Side-chain substitutions in a minibinder designed against ribosome-binding factor A

The starting design was a helical minibinder of 72 residues, modelled with its second and third helices lying against bacterial ribosome-binding factor A. All structures and changes in binding described here were computed, and none was measured.

Target sequence: MEPIYIEPDGENNNSSRQDKVSEQLRRIAADFLEMESNKKSLITVTRATVSKDLKGSTIFITVLPENYENSALGFAKRNAGEFRDYVKSKIKLRVLPFFSFEIDKGEKIRQKIDEMKTS

Starting design: QLTEEEKEKEYAKEAKKLEKEIERLKKKFKNPSVRRLLRQQLKAAMRNPRYAKTYRRRLKRQEKKLASILAQ

Modelled complex:
């Protein structure tokens, strides 16, 4: 059993802080990727995760139209350094996580299920 | 100086404007992928209602991009 350190003075556990940071990162990533002026595709950030130690984070995206997914991932990965600098300007974290970008495959599946329900 | 109650009323007003704009865009584009995207935008905005005005401004820029994408 691994110990979990919780502040005895009534502070919330790391999971509450993880959730707050994840939502902030999702919002910041959405702002960053929206500023892209590429007229061929629209990149949407659906969620973000951050590890318990706050050292790793994954930004999940969907892309319209879908055939631009690889191009959009390439763009996001090439601009990861700029994204990290942008995050630094928007939130105060002692240590910034390293960011990965992935297609939100779960959201794609849910979208297909929703489309089937309309028929 | 606004009270918390007055701030909440203003956030609700901006959220209502955002909902109207999303409905307008759903009708304008009539596209399942766009409809899903707009639903996600609204869900995200309702999670953080103080940003409804920001989401409305983003949506306006996204409208131009969507028009360009769907014209291809």
């Amino acid at each position: 059993m691994e110990p979990i350190y919780i502040e005895p003075d009534g502070e919330n556990n790391n999971s509450s802080r993880q959730d707050k940071v994840s939502e902030q990162l999702r919002r910041i990533a959405a702002d960053f990727l929206e500023m892209e002026s590429n007229k061929k595709s629209l990149i949407t950030v659906t969620r973000a995760t951050v590890s318990k130690d706050l050292k790793g984070s994954t930004i999940f995206i969907t892309v319209l139209p879908e055939n631009y997914e690889n191009s959009a991932l390439g763009f996001a990965k090439r601009n990861a350094g700029e994204f990290r600098d942008y995050v630094k300007s928007k939130i105060k974290l002692r240590v910034l996580p390293f960011f990965s970008f992935e297609i939100d495959k779960g959201e794609k599946i849910r979208q297909k299920i929703d489309e089937m329900k309309t028929s | 100086q606004l009270t918390e109650e007055e701030k909440e009323k203003e956030y609700a007003k901006e959220a209502k404007k955002l909902e109207k704009e999303i409905e307008r865009l759903k009708k304008k584009f009539k596209n399942p992928s766009v409809r899903r995207l707009l639903r996600q935008q609204l869900k995200a905005a309702m999670r953080n209602p103080r940003y409804a005005k920001t989401y409305r401004r983003r949506l306006k820029r996204q409208e131009k991009k969507l028009a360009s994408i769907l014209a291809q």

Helix 2 of the binder lay along a largely acidic target helix bearing Glu107, Asp114 and Glu115. Helix 3 paired arginines with the target's Asp31 and Glu34, then ran past its Asn38–Ser41 loop and hydrophobic Leu42. Each variant was built from and compared with the current lead, initially this design.

The first variant combined Arg36Tyr and Ala44Ser in helix 2. Arg36 had formed salt bridges with target Glu107 and Asp114, while Ala44 only grazed target Arg26. The variant was a poorer predicted binder and could not be placed reliably. Loss of the charge pairs was a plausible cause, although the mutations were not separated.

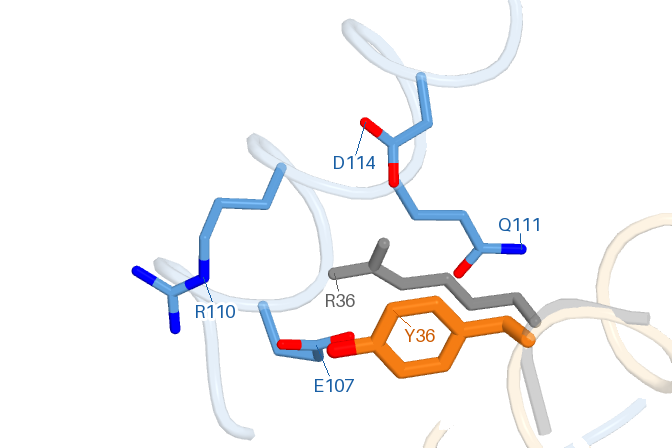
Arg36Tyr overlaid on the earlier pose, with the old side chain gray, the new one orange, and target Glu107, Arg110, Gln111 and Asp114 blue. Dashes in these pictures mark polar contacts in a single prediction; the text counts only contacts that most of the models share.

Lys9Glu, Arg36Gln and Lys65Phe altered one residue in each helix. Lys9 had no lasting contact, Arg36 held its salt bridges, and Lys65 hydrogen-bonded to the backbone of target Asn38 and Ser41. Together they were predicted to weaken binding greatly. No dependable pose emerged, perhaps because both contacting helices had lost a polar anchor.

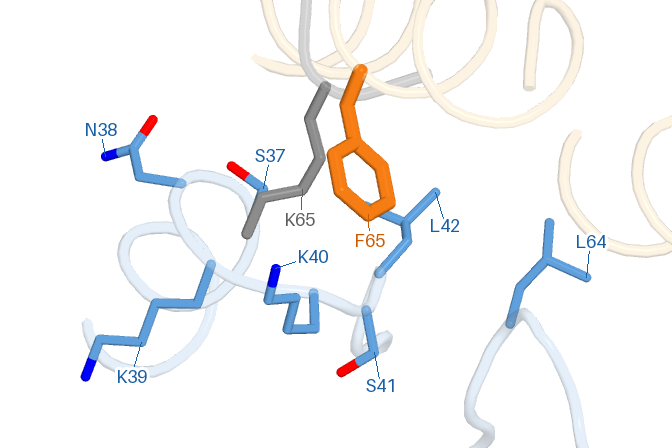
Lys65Phe beside target residues Ser37 to Leu42 and Leu64.

Arg58Phe replaced a helix 3 arginine that paired with target Asp31 and rested against target Glu34. This variant ranked far worse, and its placement was uncertain. Phenylalanine cannot form a salt bridge, and in this sequence nothing appeared to compensate.

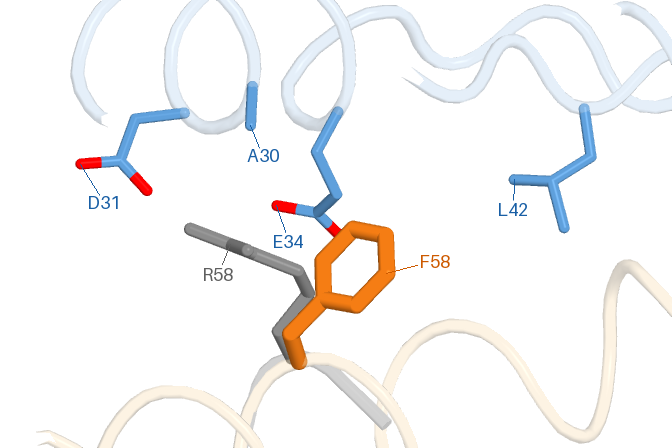
Arg58Phe overlaid on the earlier pose, near target Asp31, Glu34 and Leu42.

Lys65Asn shortened the side chain that bonded to the target's loop backbone and lay against its Lys39, Ser41 and Leu42. The mutation was predicted to destabilize the complex severely, leaving no well-defined arrangement. Asparagine can donate hydrogen bonds, but probably lacked the reach and positive charge that suit lysine to backbone carbonyls.

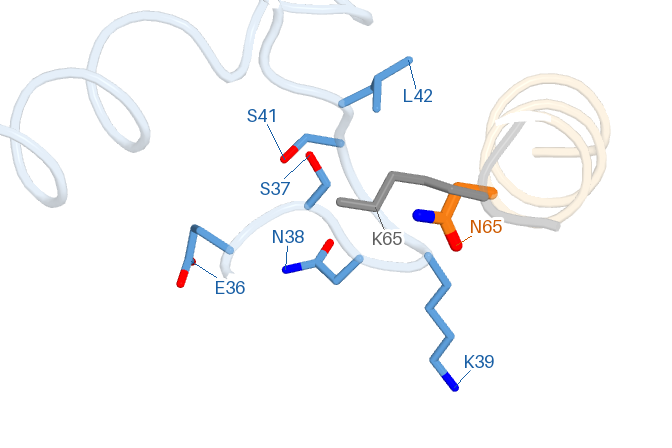
Lys65Asn with target Asn38, Lys39, Ser41 and Leu42.

Lys43Arg exchanged one basic residue for another at a helix 2 position with no persistent target contact. The result was a far better predicted binder and became the current lead. Arg43 bridged target Glu107 and Asp114 and lay against target Arg110 despite their like charges. Its broad guanidinium group probably spanned the acids more readily than an amine. Meanwhile, binder Arg36 traded target Glu107 for Glu115, and binder Ser33 and Leu37 met target Leu64.

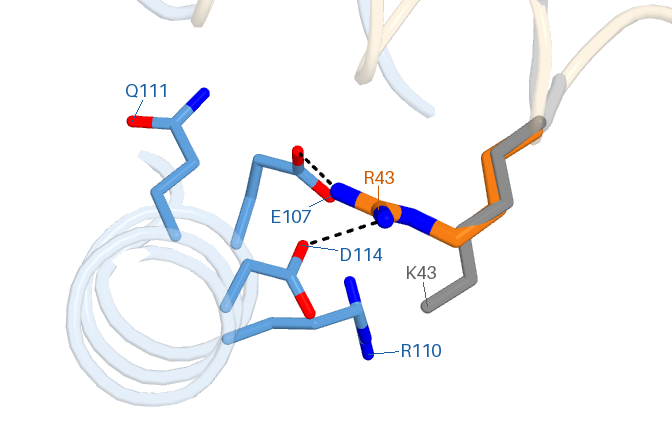
Lys43Arg, with the old binder overlaid on the new pose, near target Glu107, Arg110 and Asp114.

The next variant carried Ser33Glu, Tyr51Arg and Arg58Phe. In the lead, Ser33 touched target Leu64, Tyr51 lay on target Glu23 and Arg27, and Arg58 paired with target Asp31 and Glu34 close to target Arg26. The combination was predicted to improve binding, and all three mutations were kept. Glu33 contacted the target's Leu64 and Pro65 and bonded to its Glu66 backbone, Arg51 sat near target Arg26, and Phe58 met target Thr44. Binder Gln62 gained a hydrogen bond to target Glu34. Arg58Phe had fared badly alone, so its effect apparently depended on context, with new contacts elsewhere perhaps making the arginine dispensable.

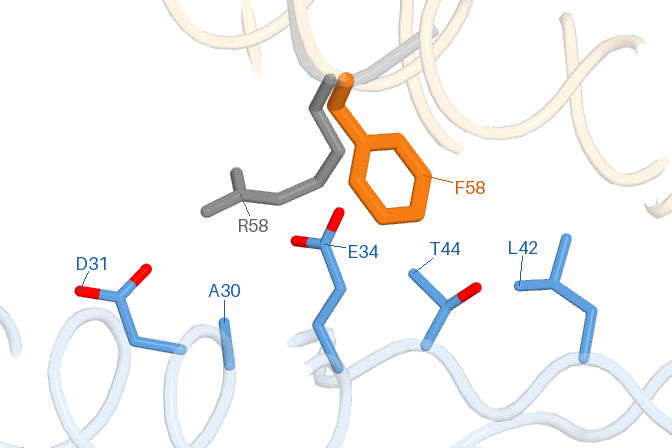
Arg58Phe among target Asp31, Glu34, Leu42 and Thr44.

Val34Glu, Arg36Tyr and Arg39Asp came together in helix 2. Val34 had brushed target Leu64, Arg36 had engaged target Gln111 and Glu115, and Arg39 had rested on target Asp114. The variant ranked far worse and had no reliable pose. A much more negative helix would be expected to repel this acidic surface.

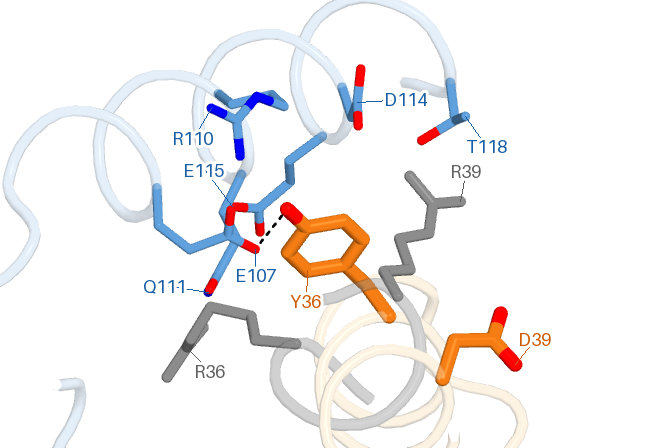
Arg36Tyr and Arg39Asp opposite target Gln111, Asp114 and Glu115.

Phe58Val and Lys65Glu changed the helix 3 residues that met target Thr44 and the target loop, respectively. They were predicted to impair binding sharply, and the binder's position became unclear. Glutamate cannot donate lysine's hydrogen bonds, and the smaller valine may also have left a gap.

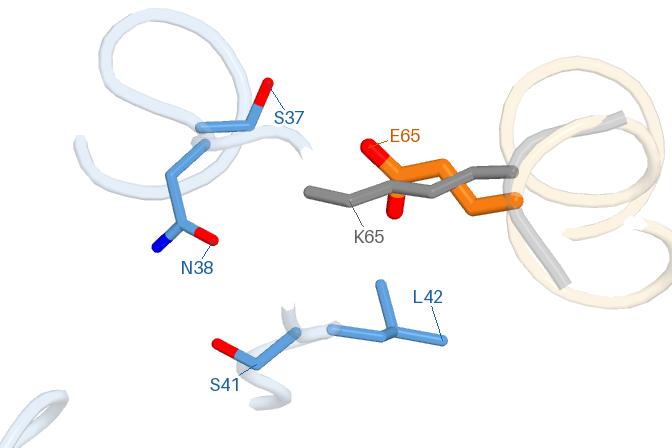
Lys65Glu overlaid on the earlier pose, beside target Ser37, Asn38, Ser41 and Leu42.

Gln62Phe and Leu66Phe replaced two residues bordering target Leu42. Gln62 also bonded to target Glu34, and Leu66 touched target Leu64. This was a much poorer predicted binder, with no trustworthy placement. The rings may have crowded the patch, besides removing a hydrogen-bond donor.

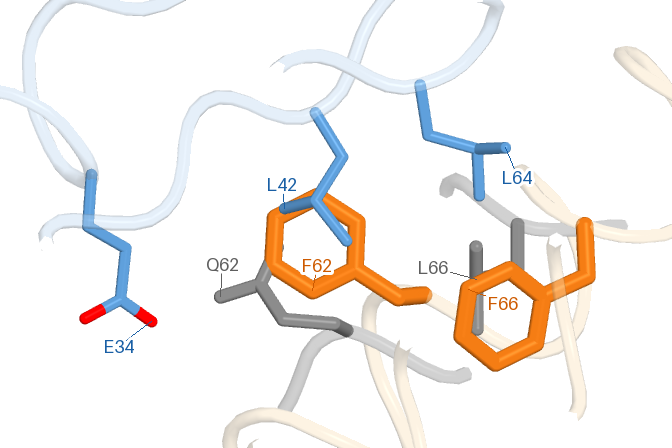
Gln62Phe and Leu66Phe around target Glu34, Leu42 and Leu64.

Arg43Lys, Arg47Lys and Phe58His followed. Arg43 had bridged target Glu107 and Asp114, Arg47 had no regular partner, and Phe58 touched target Thr44. The set was predicted to weaken binding substantially. Lys43 reached target Glu107 but not Asp114, Lys47 stayed free, and His58 bonded to target Glu34. The lost bridge fitted the earlier preference for arginine at position 43, though the other mutations may have contributed.

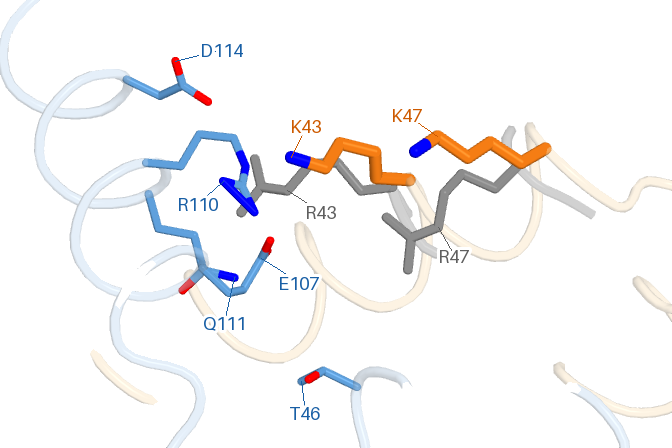
Arg43Lys and Arg47Lys near target Thr46, Glu107, Arg110 and Asp114.

Gln41His and Thr54His put a histidine in each contacting helix. Gln41 had scarcely reached target Thr44, and Thr54 had no consistent contact. The pair was predicted to stabilize the complex and was carried into the current lead. His41 settled against target Thr44, while His54 lay on target Arg27 and hydrogen-bonded to target Asp31. Binder Arg51 gained a bond to the target's Thr46 backbone, and Phe58 shifted from target Thr44 to Glu34. The rings plausibly filled unused space, but neither could be credited alone.

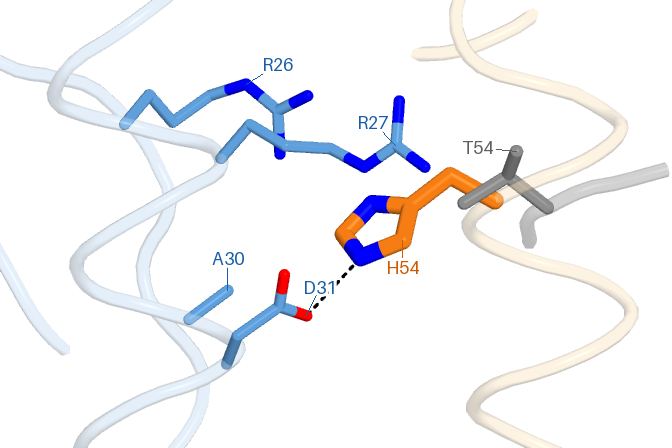
Thr54His beside target Arg26, Arg27, Ala30 and Asp31.

Tyr11Asp changed a helix 1 residue with no sustained target contact. Predicted binding was essentially unchanged, and the lead was retained. Asp11 likewise stayed off the target, which probably explained the tolerance, although binder Gln72 lost a bond to the target's Lys40 backbone.

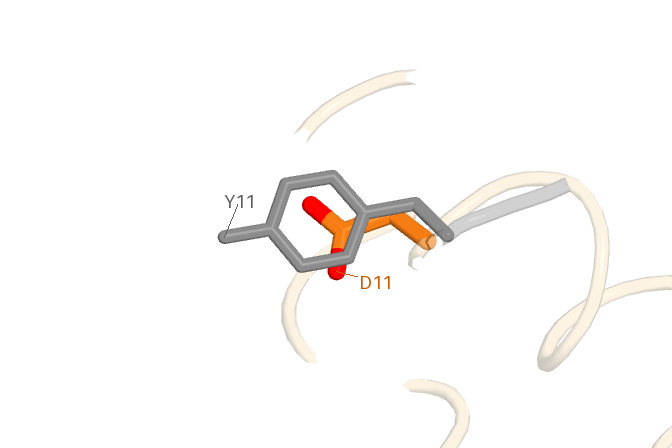
Tyr11Asp, with no target residue near enough to show.

Leu37Asn put an amide in place of the helix 2 leucine resting on target Leu64. The variant ranked worse. Asn37 still touched that leucine and added a hydrogen bond to target Thr44, while binder Arg51 lost its backbone bond. The new bond probably did not repay the cost of placing a polar group against a hydrophobic surface.

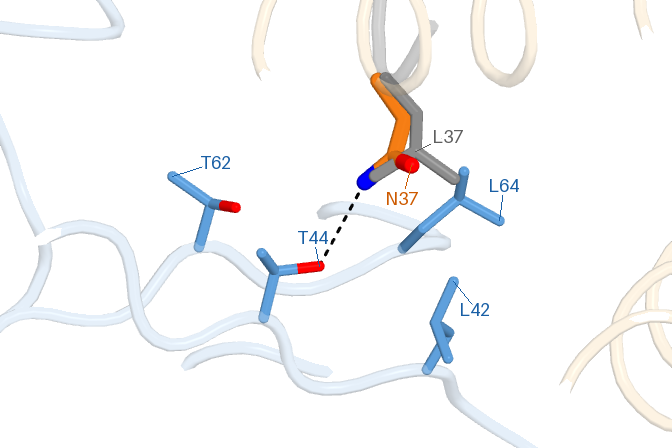
Leu37Asn among target Leu42, Thr44, Thr62 and Leu64.

Arg50Ser removed a helix 3 charge that had no stable partner on the target. The variant ranked about level with the lead and was not adopted. Ser50 found no partner either, suggesting that the position mattered little, even though binder Lys65 lost a bond to target Ser37.

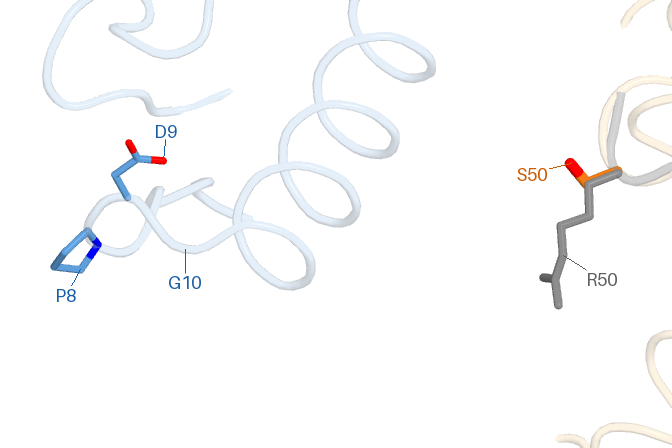
Arg50Ser near target Pro8, Asp9 and Gly10.

Gln62Asn shortened the amide that bonded to target Glu34 and touched target Leu42. Predicted binding was much the same, so the lead stood. Asn62 preserved both interactions, suggesting that either amide could reach.

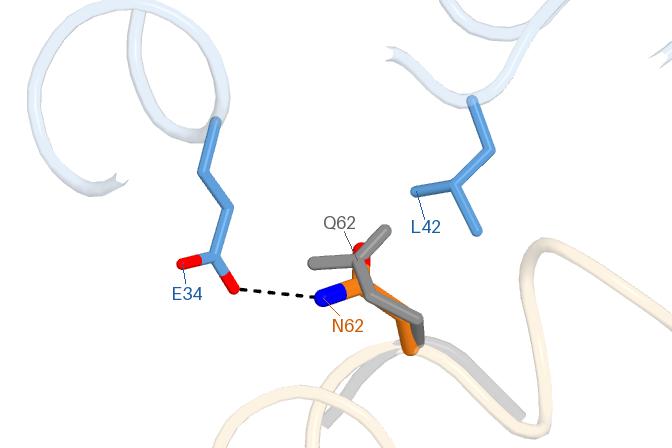
Gln62Asn with target Glu34 and Leu42.

Arg39Phe and Gln40Arg altered neighbours in helix 2. Arg39 lay on target Asp114, while Gln40 contacted target Thr46 and Glu107 and hydrogen-bonded to target Thr62 and Gln111. The pair was predicted to impair binding greatly. Phe39 still touched the aspartate, but Arg40 exchanged both glutamine bonds for one to the target's Thr46 backbone. Binder Arg51 lost its own bond there, and His41 left target Thr44. The longer side chain may have disrupted a fitted polar network, with the lost charge at position 39 possibly adding to the cost.

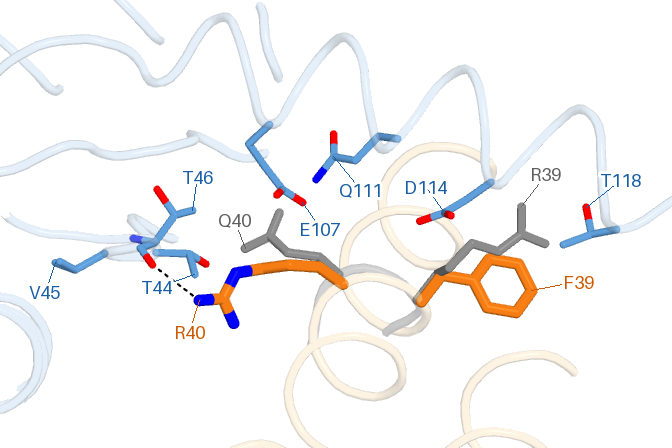
Gln40Arg and Arg39Phe near target Thr44, Thr46, Glu107, Gln111 and Asp114.

Gln1His and Thr3Ser, at terminal positions without target partners, accompanied a repeat of Gln62Asn beside target Glu34 and Leu42. The variant was a comparable predicted binder and did not replace the lead. The terminal residues remained free and Asn62 again bonded to the glutamate, consistent with the single mutation.

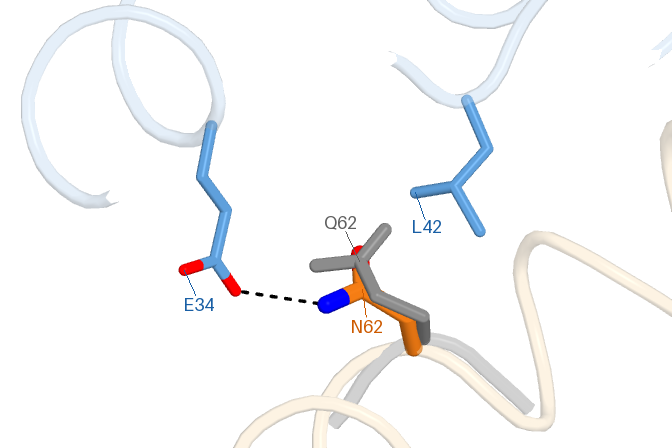
Gln62Asn next to target Glu34 and Leu42.

Arg50Phe, Tyr55Leu and Leu66Glu all fell in helix 3. Arg50 was unengaged, Tyr55 skimmed target Arg26, and Leu66 sat against target Leu42 and Leu64. They were predicted to destabilize the complex greatly, and no clear pose was found. A carboxylate against two leucines seemed the likeliest cause, though it was not tested alone.

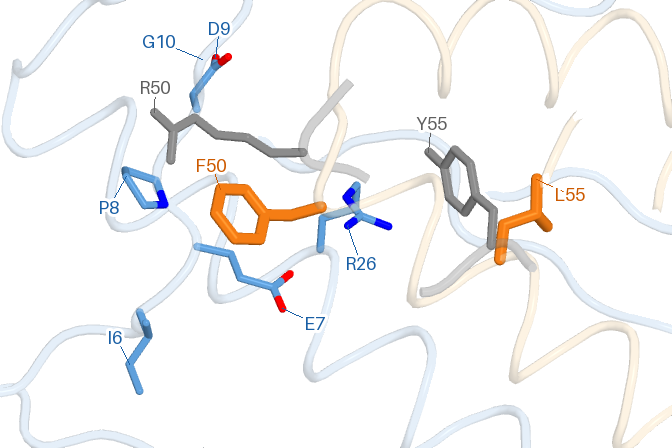
Arg50Phe and Tyr55Leu overlaid on the earlier pose, near target Ile6 to Gly10 and Arg26.

His41Gln, Arg43Asp and Gln62Lys changed the residues that touched target Thr44, bridged target Glu107 and Asp114, and bonded to target Glu34, respectively. The variant ranked far worse and could not be positioned with confidence. Aspartate facing two acids probably turned attraction into repulsion, although the share of each mutation was unknown.

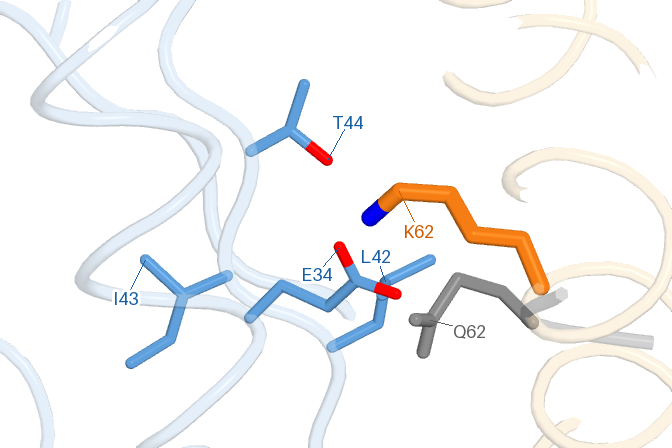
Gln62Lys beside target Glu34, Leu42, Ile43 and Thr44.

The best design overall carried Ser33Glu, Gln41His, Lys43Arg, Tyr51Arg, Thr54His and Arg58Phe. It was a far better predicted binder than the starting design, and its interface was modelled with confidence.

Final design: QLTEEEKEKEYAKEAKKLEKEIERLKKKFKNPEVRRLLRQHLRAAMRNPRRAKHYRRFLKRQEKKLASILAQ

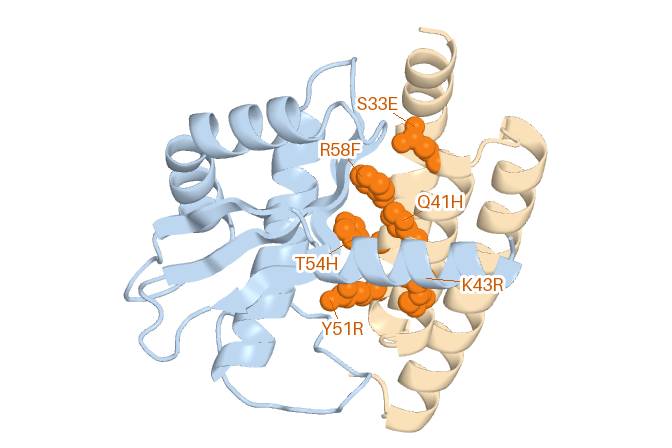
The final complex, with the target pale blue, the binder pale orange and side chains that differ from the start as orange spheres.

The predictions favored a basic helix 2 opposite the target's Glu107, Asp114 and Glu115. Arginine at binder position 43 had the clearest support, while the case for Arg36, Arg39 and the hydrogen-bonding Gln40 rested on combined mutations. They also favored leucines at binder positions 37 and 66 over the target's Leu42–Leu64 patch, lysine at 65 to reach the loop backbone, and an amide of either length at 62 for target Glu34. The binder's Glu33, Arg51 and Phe58 were favored only as a group, as were His41 and His54. The changes to avoid, by these predictions, were acids facing the acidic helix, polar groups or paired bulky rings on the leucine patch, replacement of Lys65, and removal of Arg58 without compensating contacts.